The target is a bacterial protein containing a LysR-type helix-turn-helix domain. Its binding site is a largely helical surface where nonpolar side chains are bordered by polar and charged ones, and the binder is a helical miniprotein of 94 residues. All structures here are computed, and every statement about binding is a prediction drawn from a modelled interface.

Target sequence: MHIESLKYFYEVVKIKSISKAASNAHISQSALSQQIQKLEDSMGHKLLERSNKGVELTPMGKIVLKYAENIFRTYEKMQDEMKNAEKSDQEIRIEACWSISDYALPCALYVIKKQFPYHNYELV

Starting binder: SLEREFERNLRELFRTAKAVVDAGGRPSRAQKRELVRQMYQQVDIVEEMGAERVSMRDQKAFFFLVMASVELVKGNGQEELAAEFVREAERLLN

The predicted pose of the binder on its target:
Amino acid sequence: MHIESLKYFYEVVKIKSISKAASNAHISQSALSQQIQKLEDSMGHKLLERSNKGVELTPMGKIVLKYAENIFRTYEKMQDEMKNAEKSDQEIRIEACWSISDYALPCALYVIKKQFPYHNYELV
Amino acid sequence: SLEREFERNLRELFRTAKAVVDAGGRPSRAQKRELVRQMYQQVDIVEEMGAERVSMRDQKAFFFLVMASVELVKGNGQEELAAEFVREAERLLN
Repeated sequence: MHIESLKYFYEVVKIKSISKAASNAHISQSALSQQIQKLEDSMGHKLLERSNKGVELTPMGKIVLKYAENIFRTYEKMQDEMKNAEKSDQEIRIEACWSISDYALPCALYVIKKQFPYHNYELV
Repeated sequence: SLEREFERNLRELFRTAKAVVDAGGRPSRAQKRELVRQMYQQVDIVEEMGAERVSMRDQKAFFFLVMASVELVKGNGQEELAAEFVREAERLLN
């Protein structure tokens, strides 16, 4: 499973639009759809269905969304706790990072891609 | 193997981050580019071999080094926090 595919799935569901999510990510709709398909193939289930009303979650998509939310929300919570910590609270900020340890690798990949989008690597 | 390559590159990332921290936590432009390059090197390996092939210890060490590298590259005035993240990674790797 690729964390990038999970991120695109999460953003599509959050925005409720493949085209808008693709635009926000600066990739084509077909490229974003391929990422969603890759995720679905890796999980063995359809996660999204298109309808006349746009994009809808399947029952398996709702389960996957729940866990995707936990990963990304836990990372954001950690960041908020770190930003609110004073200098004397470094031990609390380190402990917050340890609390994410069950998701360490997915979160690491997410952080890298969020902070340094691959095309921006060359601009640093 | 990809596992050994991940482990070798993880230690290279550690050495790069530690060198920056030991020098005061303010990387040169070249050091910033190298940190980002080394992080993406690991992303590429994980995407090819699968996350389950990376030990939990190495996953945690990588996460701490990523957190340190973000603080160092972004230049948010968090040099002490970056140093703490590098120390956590060092404890895991040694």

Each variant is compared with its parent, the best design up to that point.

Within the binder, the E84A change is predicted to increase affinity for the target. On helix 4, alanine rests against target I94 as glutamate did, and binder Q59 gains a hydrogen bond to the backbone of target L105. A small, uncharged group plausibly suits this nonpolar neighbor better. The change is kept.

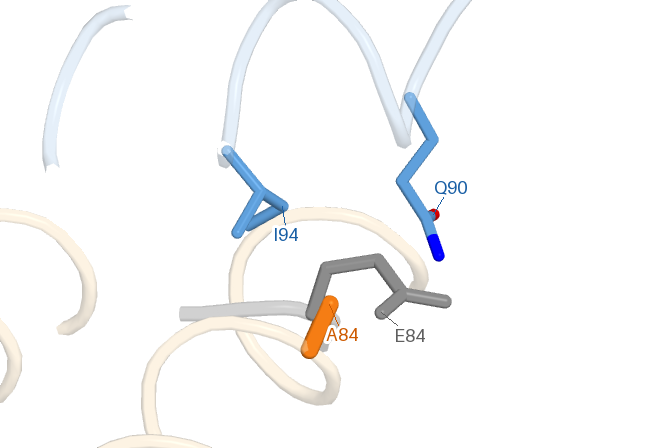
E84A beside target Q90 and I94, with the old side chain gray, the new one orange and target residues blue. Dashes in these pictures mark polar contacts in a single prediction; the text counts only contacts that most of the models share.

The variant combining Q31E, Q41E, A51Y and L81E is expected to leave the binder better able to bind. In the loop between helices 2 and 3, alanine 51 touched only target L105, whereas tyrosine also reaches M1, P106 and L109. On helix 4, E81 adds a salt bridge to target R93, although binder Q78 loses its hydrogen bond to that arginine. Positions 31 and 41 make no lasting contact before or after. The gain cannot be assigned to one change, and all four carry forward.

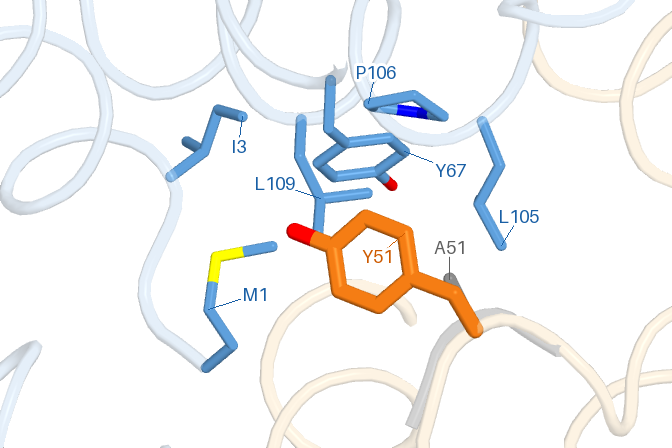
A51Y with target M1, I3, Y67, L105, P106 and L109.

With A84V, the binder is a much weaker predicted hit than the parent. Valine meets the same target residues as alanine, Q90 and I94, so the contacts do not explain the loss. Its branched side chain may crowd the site or sit less comfortably in the helix.

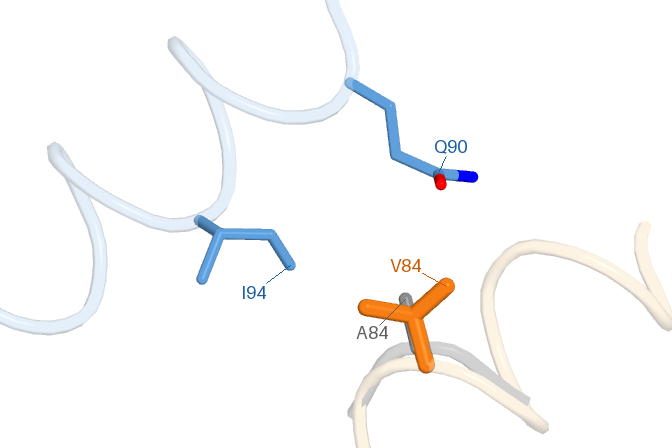
A84V beside target Q90 and I94.

The R37P change lowers the binder's predicted affinity. In the parent, this helix 2 arginine has no persistent target contact, while proline lies against target Y121. Proline can strain a helix, which may offset the added contact, but that is conjecture.

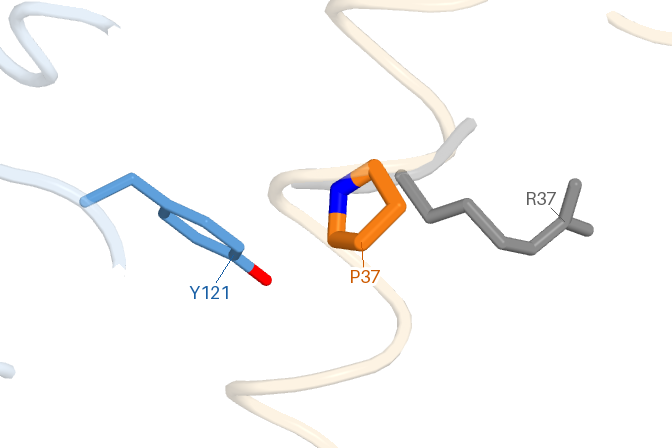
R37P near target Y121.

The F63G variant is expected to be far less able to bind. From helix 3, phenylalanine fills a nonpolar pocket formed by target M78, C97, I100, A104, C107 and A108. With glycine, the binder cannot be reliably placed on the target, presumably because the pocket is left empty and the helix more flexible.

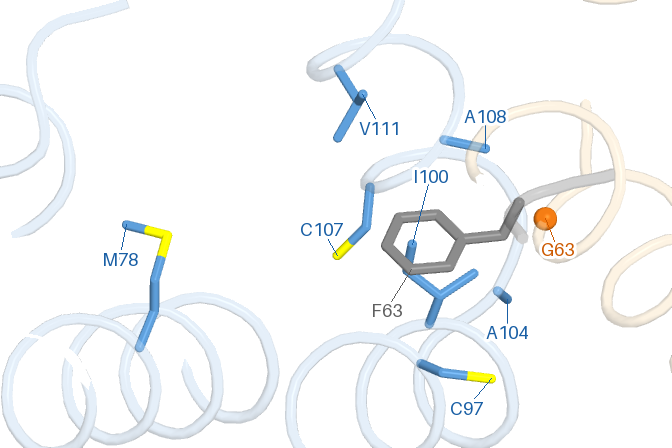
F63G with target M78, C97, I100, A104, C107, A108 and V111.

A binder carrying F63Y is a far weaker hit in the model. Tyrosine retains most of the pocket contacts but loses target A104, and binder E88 loses its hydrogen bond to target W98. The added hydroxyl probably finds too little room, or no polar partner, in these greasy surroundings.

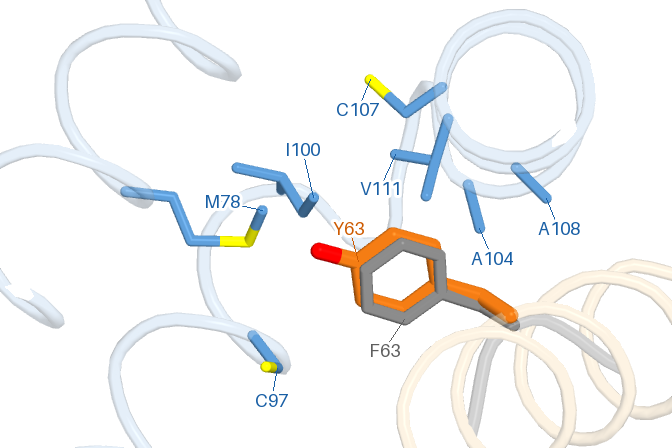
F63Y with target M78, C97, I100, A104, C107, A108 and V111.

The E47N change sharply decreases computed affinity. This helix 2 glutamate hydrogen-bonds to target H2 and pairs with K113, despite lying near the like-charged target E4. Asparagine keeps the bond to H2 and removes the repulsion, but forfeits the salt bridge. The pairing with K113 appears to outweigh the cost of approaching E4.

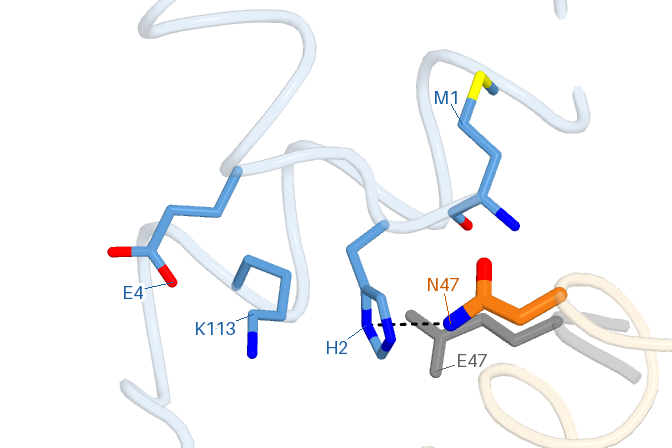
E47N among target M1, H2, E4 and K113.

The E81T variant is predicted to bind much less well. Threonine still touches target R93 but cannot form a salt bridge. Binder E71 pairs with the arginine instead, and binder M56 loses contact with target D102. The result suggests that R93 is best served by an acid at position 81 itself.

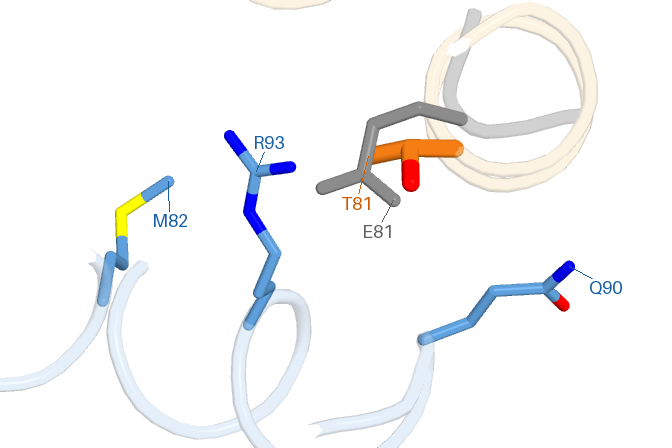
E81T with target M82, Q90 and R93.

With F63L, the modelled hit is much weaker than the parent. Leucine remains against target C97, I100, A104 and A108 but no longer reaches M78 or C107. Nonpolar character alone seems insufficient: taken together, the substitutions here point to a pocket matched to the size and flat shape of phenylalanine.

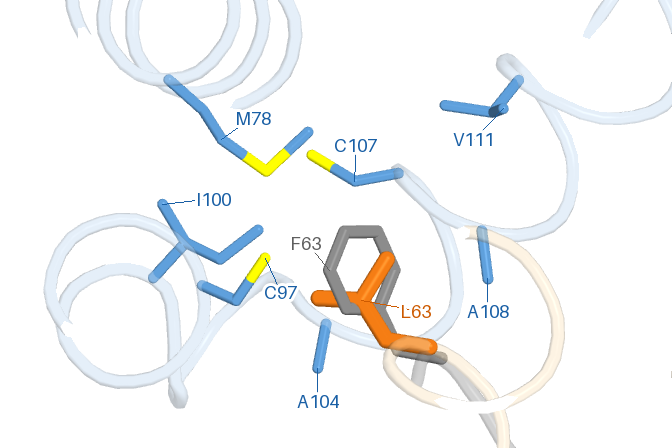
F63L with target M78, C97, I100, A104, C107, A108 and V111.

Within the binder, Y51V leaves predicted affinity about the same. Valine keeps target L105 and P106 and gives up M1 and L109, while binder V43 picks up contact with L109. Either this compensates, or tyrosine's extra reach contributes little. The parent retains its tyrosine.

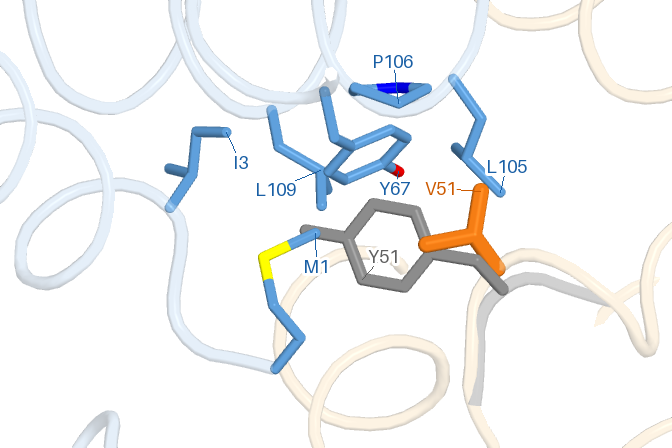
Y51V with target M1, I3, Y67, L105, P106 and L109.

The Y51W variant is expected to leave the binder better able to bind. Tryptophan preserves all of tyrosine's contacts, extends to target I3 and Y67, and hydrogen-bonds to the backbone of M1. Binder V43 also replaces V46 against target L109. Since valine and tyrosine fare alike, the benefit probably comes from what the indole adds, a broader face and a well-placed NH donor. This variant becomes the parent.

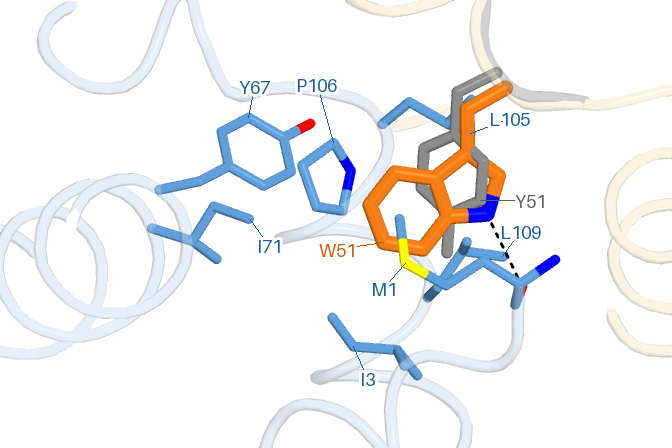
Y51W with target M1, I3, Y67, I71, L105, P106 and L109.

A binder with Q59F, F62W, F64I and F85W is a far weaker predicted hit, and no trustworthy bound arrangement emerges. In the parent, Q59 hydrogen-bonds to the backbone of target L105, and F62 lies against L105, A108 and I112. Binder F64 meets target C97 and W98, and binder F85 meets I94 and C97. The changes remove a hydrogen-bonding group and reshape closely packed surfaces, but their separate effects are unknown.

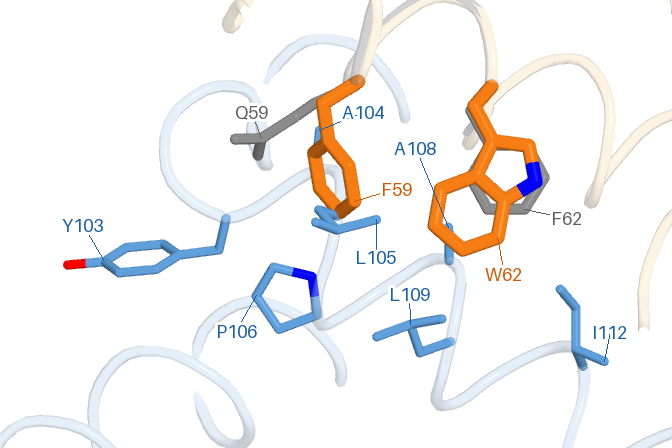
Q59F and F62W laid onto the parent's pose, with target Y103, A104, L105, P106, A108, L109 and I112.

The R37P change, now made in the parent carrying W51, leaves computed affinity essentially unaltered. Neither arginine nor proline holds a target contact this time, though binder R33 comes to touch target V124. The contacts do not explain why the two backgrounds respond differently. Proline helps in neither, and arginine stays.

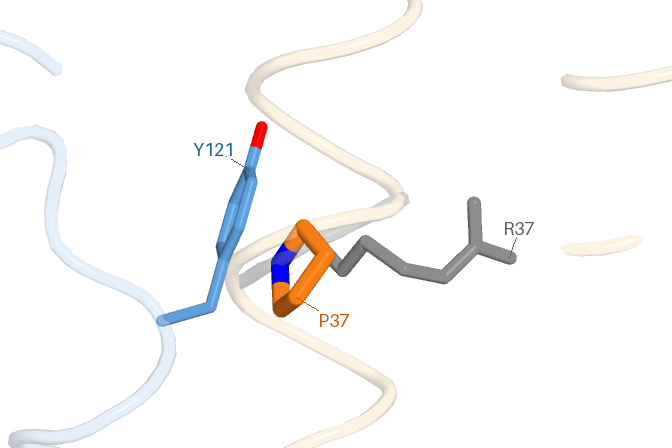
R37P and target Y121.

The variant combining N9R, W51I, F64Y and V70L is expected to be far less able to bind, and its position on the target is uncertain. Binder N9, on helix 1, had no regular target contact. The other changes remove the indole at 51, add a hydroxyl to the ring that met target C97 and W98, and enlarge the residue that met target Q115 and F116. Any of these could contribute, and none is isolated.

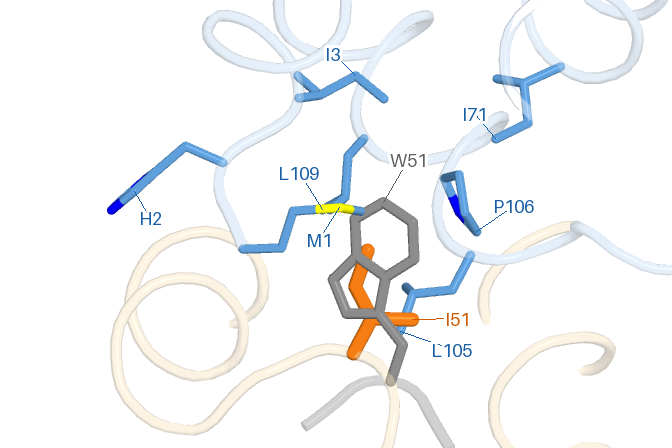
W51I with target M1, H2, I3, I71, L105, P106 and L109.

With K60R, the binder is a predicted hit comparable to the parent. On helix 3, lysine simply touches target S101, whereas arginine hydrogen-bonds to its backbone, pairs with D102 and contacts A104. These additions bring no clear gain, perhaps because water competes for the same polar groups. Lysine is retained.

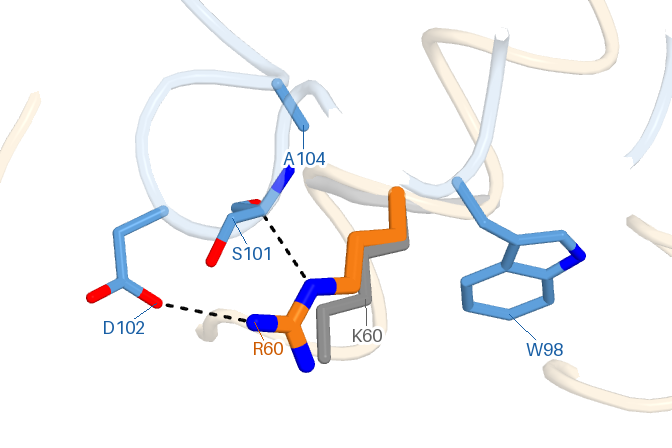
K60R with target W98, S101, D102 and A104.

The E88Q change greatly decreases predicted affinity. On helix 4, glutamine keeps the contact with target I94 and the hydrogen bond to W98, but no longer packs against that tryptophan. Farther away, binder W51 loses its bond to target M1, and binder M67 parts from target V111. A carboxylate may hold the indole NH more firmly than an amide does, though the contacts only partly account for so large a loss.

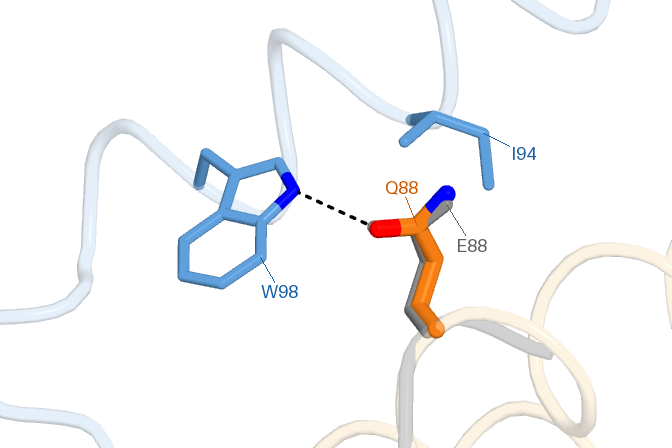
E88Q beside target I94 and W98.

The best design overall is the Y51W variant, which differs from the start by Q31E, Q41E, A51W, L81E and E84A. It is predicted to bind far better than the starting binder, and its interface is modelled with confidence.

Final binder: SLEREFERNLRELFRTAKAVVDAGGRPSRAEKRELVRQMYEQVDIVEEMGWERVSMRDQKAFFFLVMASVELVKGNGQEEEAAAFVREAERLLN

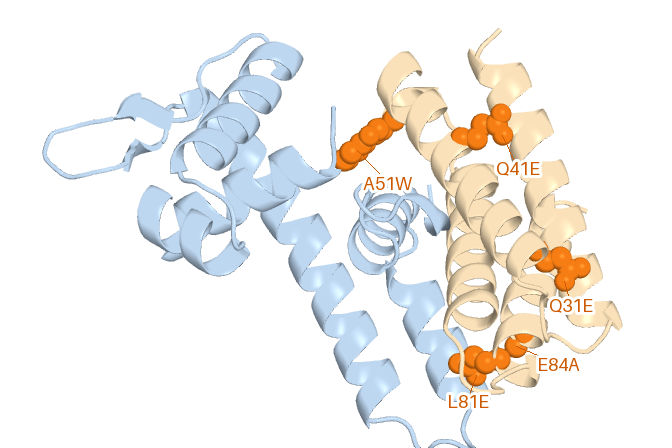
The final complex, with the target pale blue, the binder pale orange and side chains that differ from the start as orange spheres.

For this target, the predictions favor a nonpolar core held by a few well-placed acids. Binder position 63 calls for phenylalanine in the pocket around target C97, I100 and A108. Position 51 does best with tryptophan, spanning target M1, I3, Y67 and the L105 patch. Around them, binder M39, Y40, V43, F62, V66 and V70 cover the target surface from L109 to F116, and F64 and F85 meet C97, although these are not tested singly. Glutamate is preferred at binder positions 47, 81 and 88, facing target K113, R93 and W98 respectively, and a small alanine at 84 beside target I94.

The predictions argue against shrinking or hydroxylating the ring at 63, neutralizing those three glutamates, placing valine at 84 or proline at 37, and reshaping several packed residues at once. Extra contacts, as with arginine at 60, do not by themselves improve predicted binding.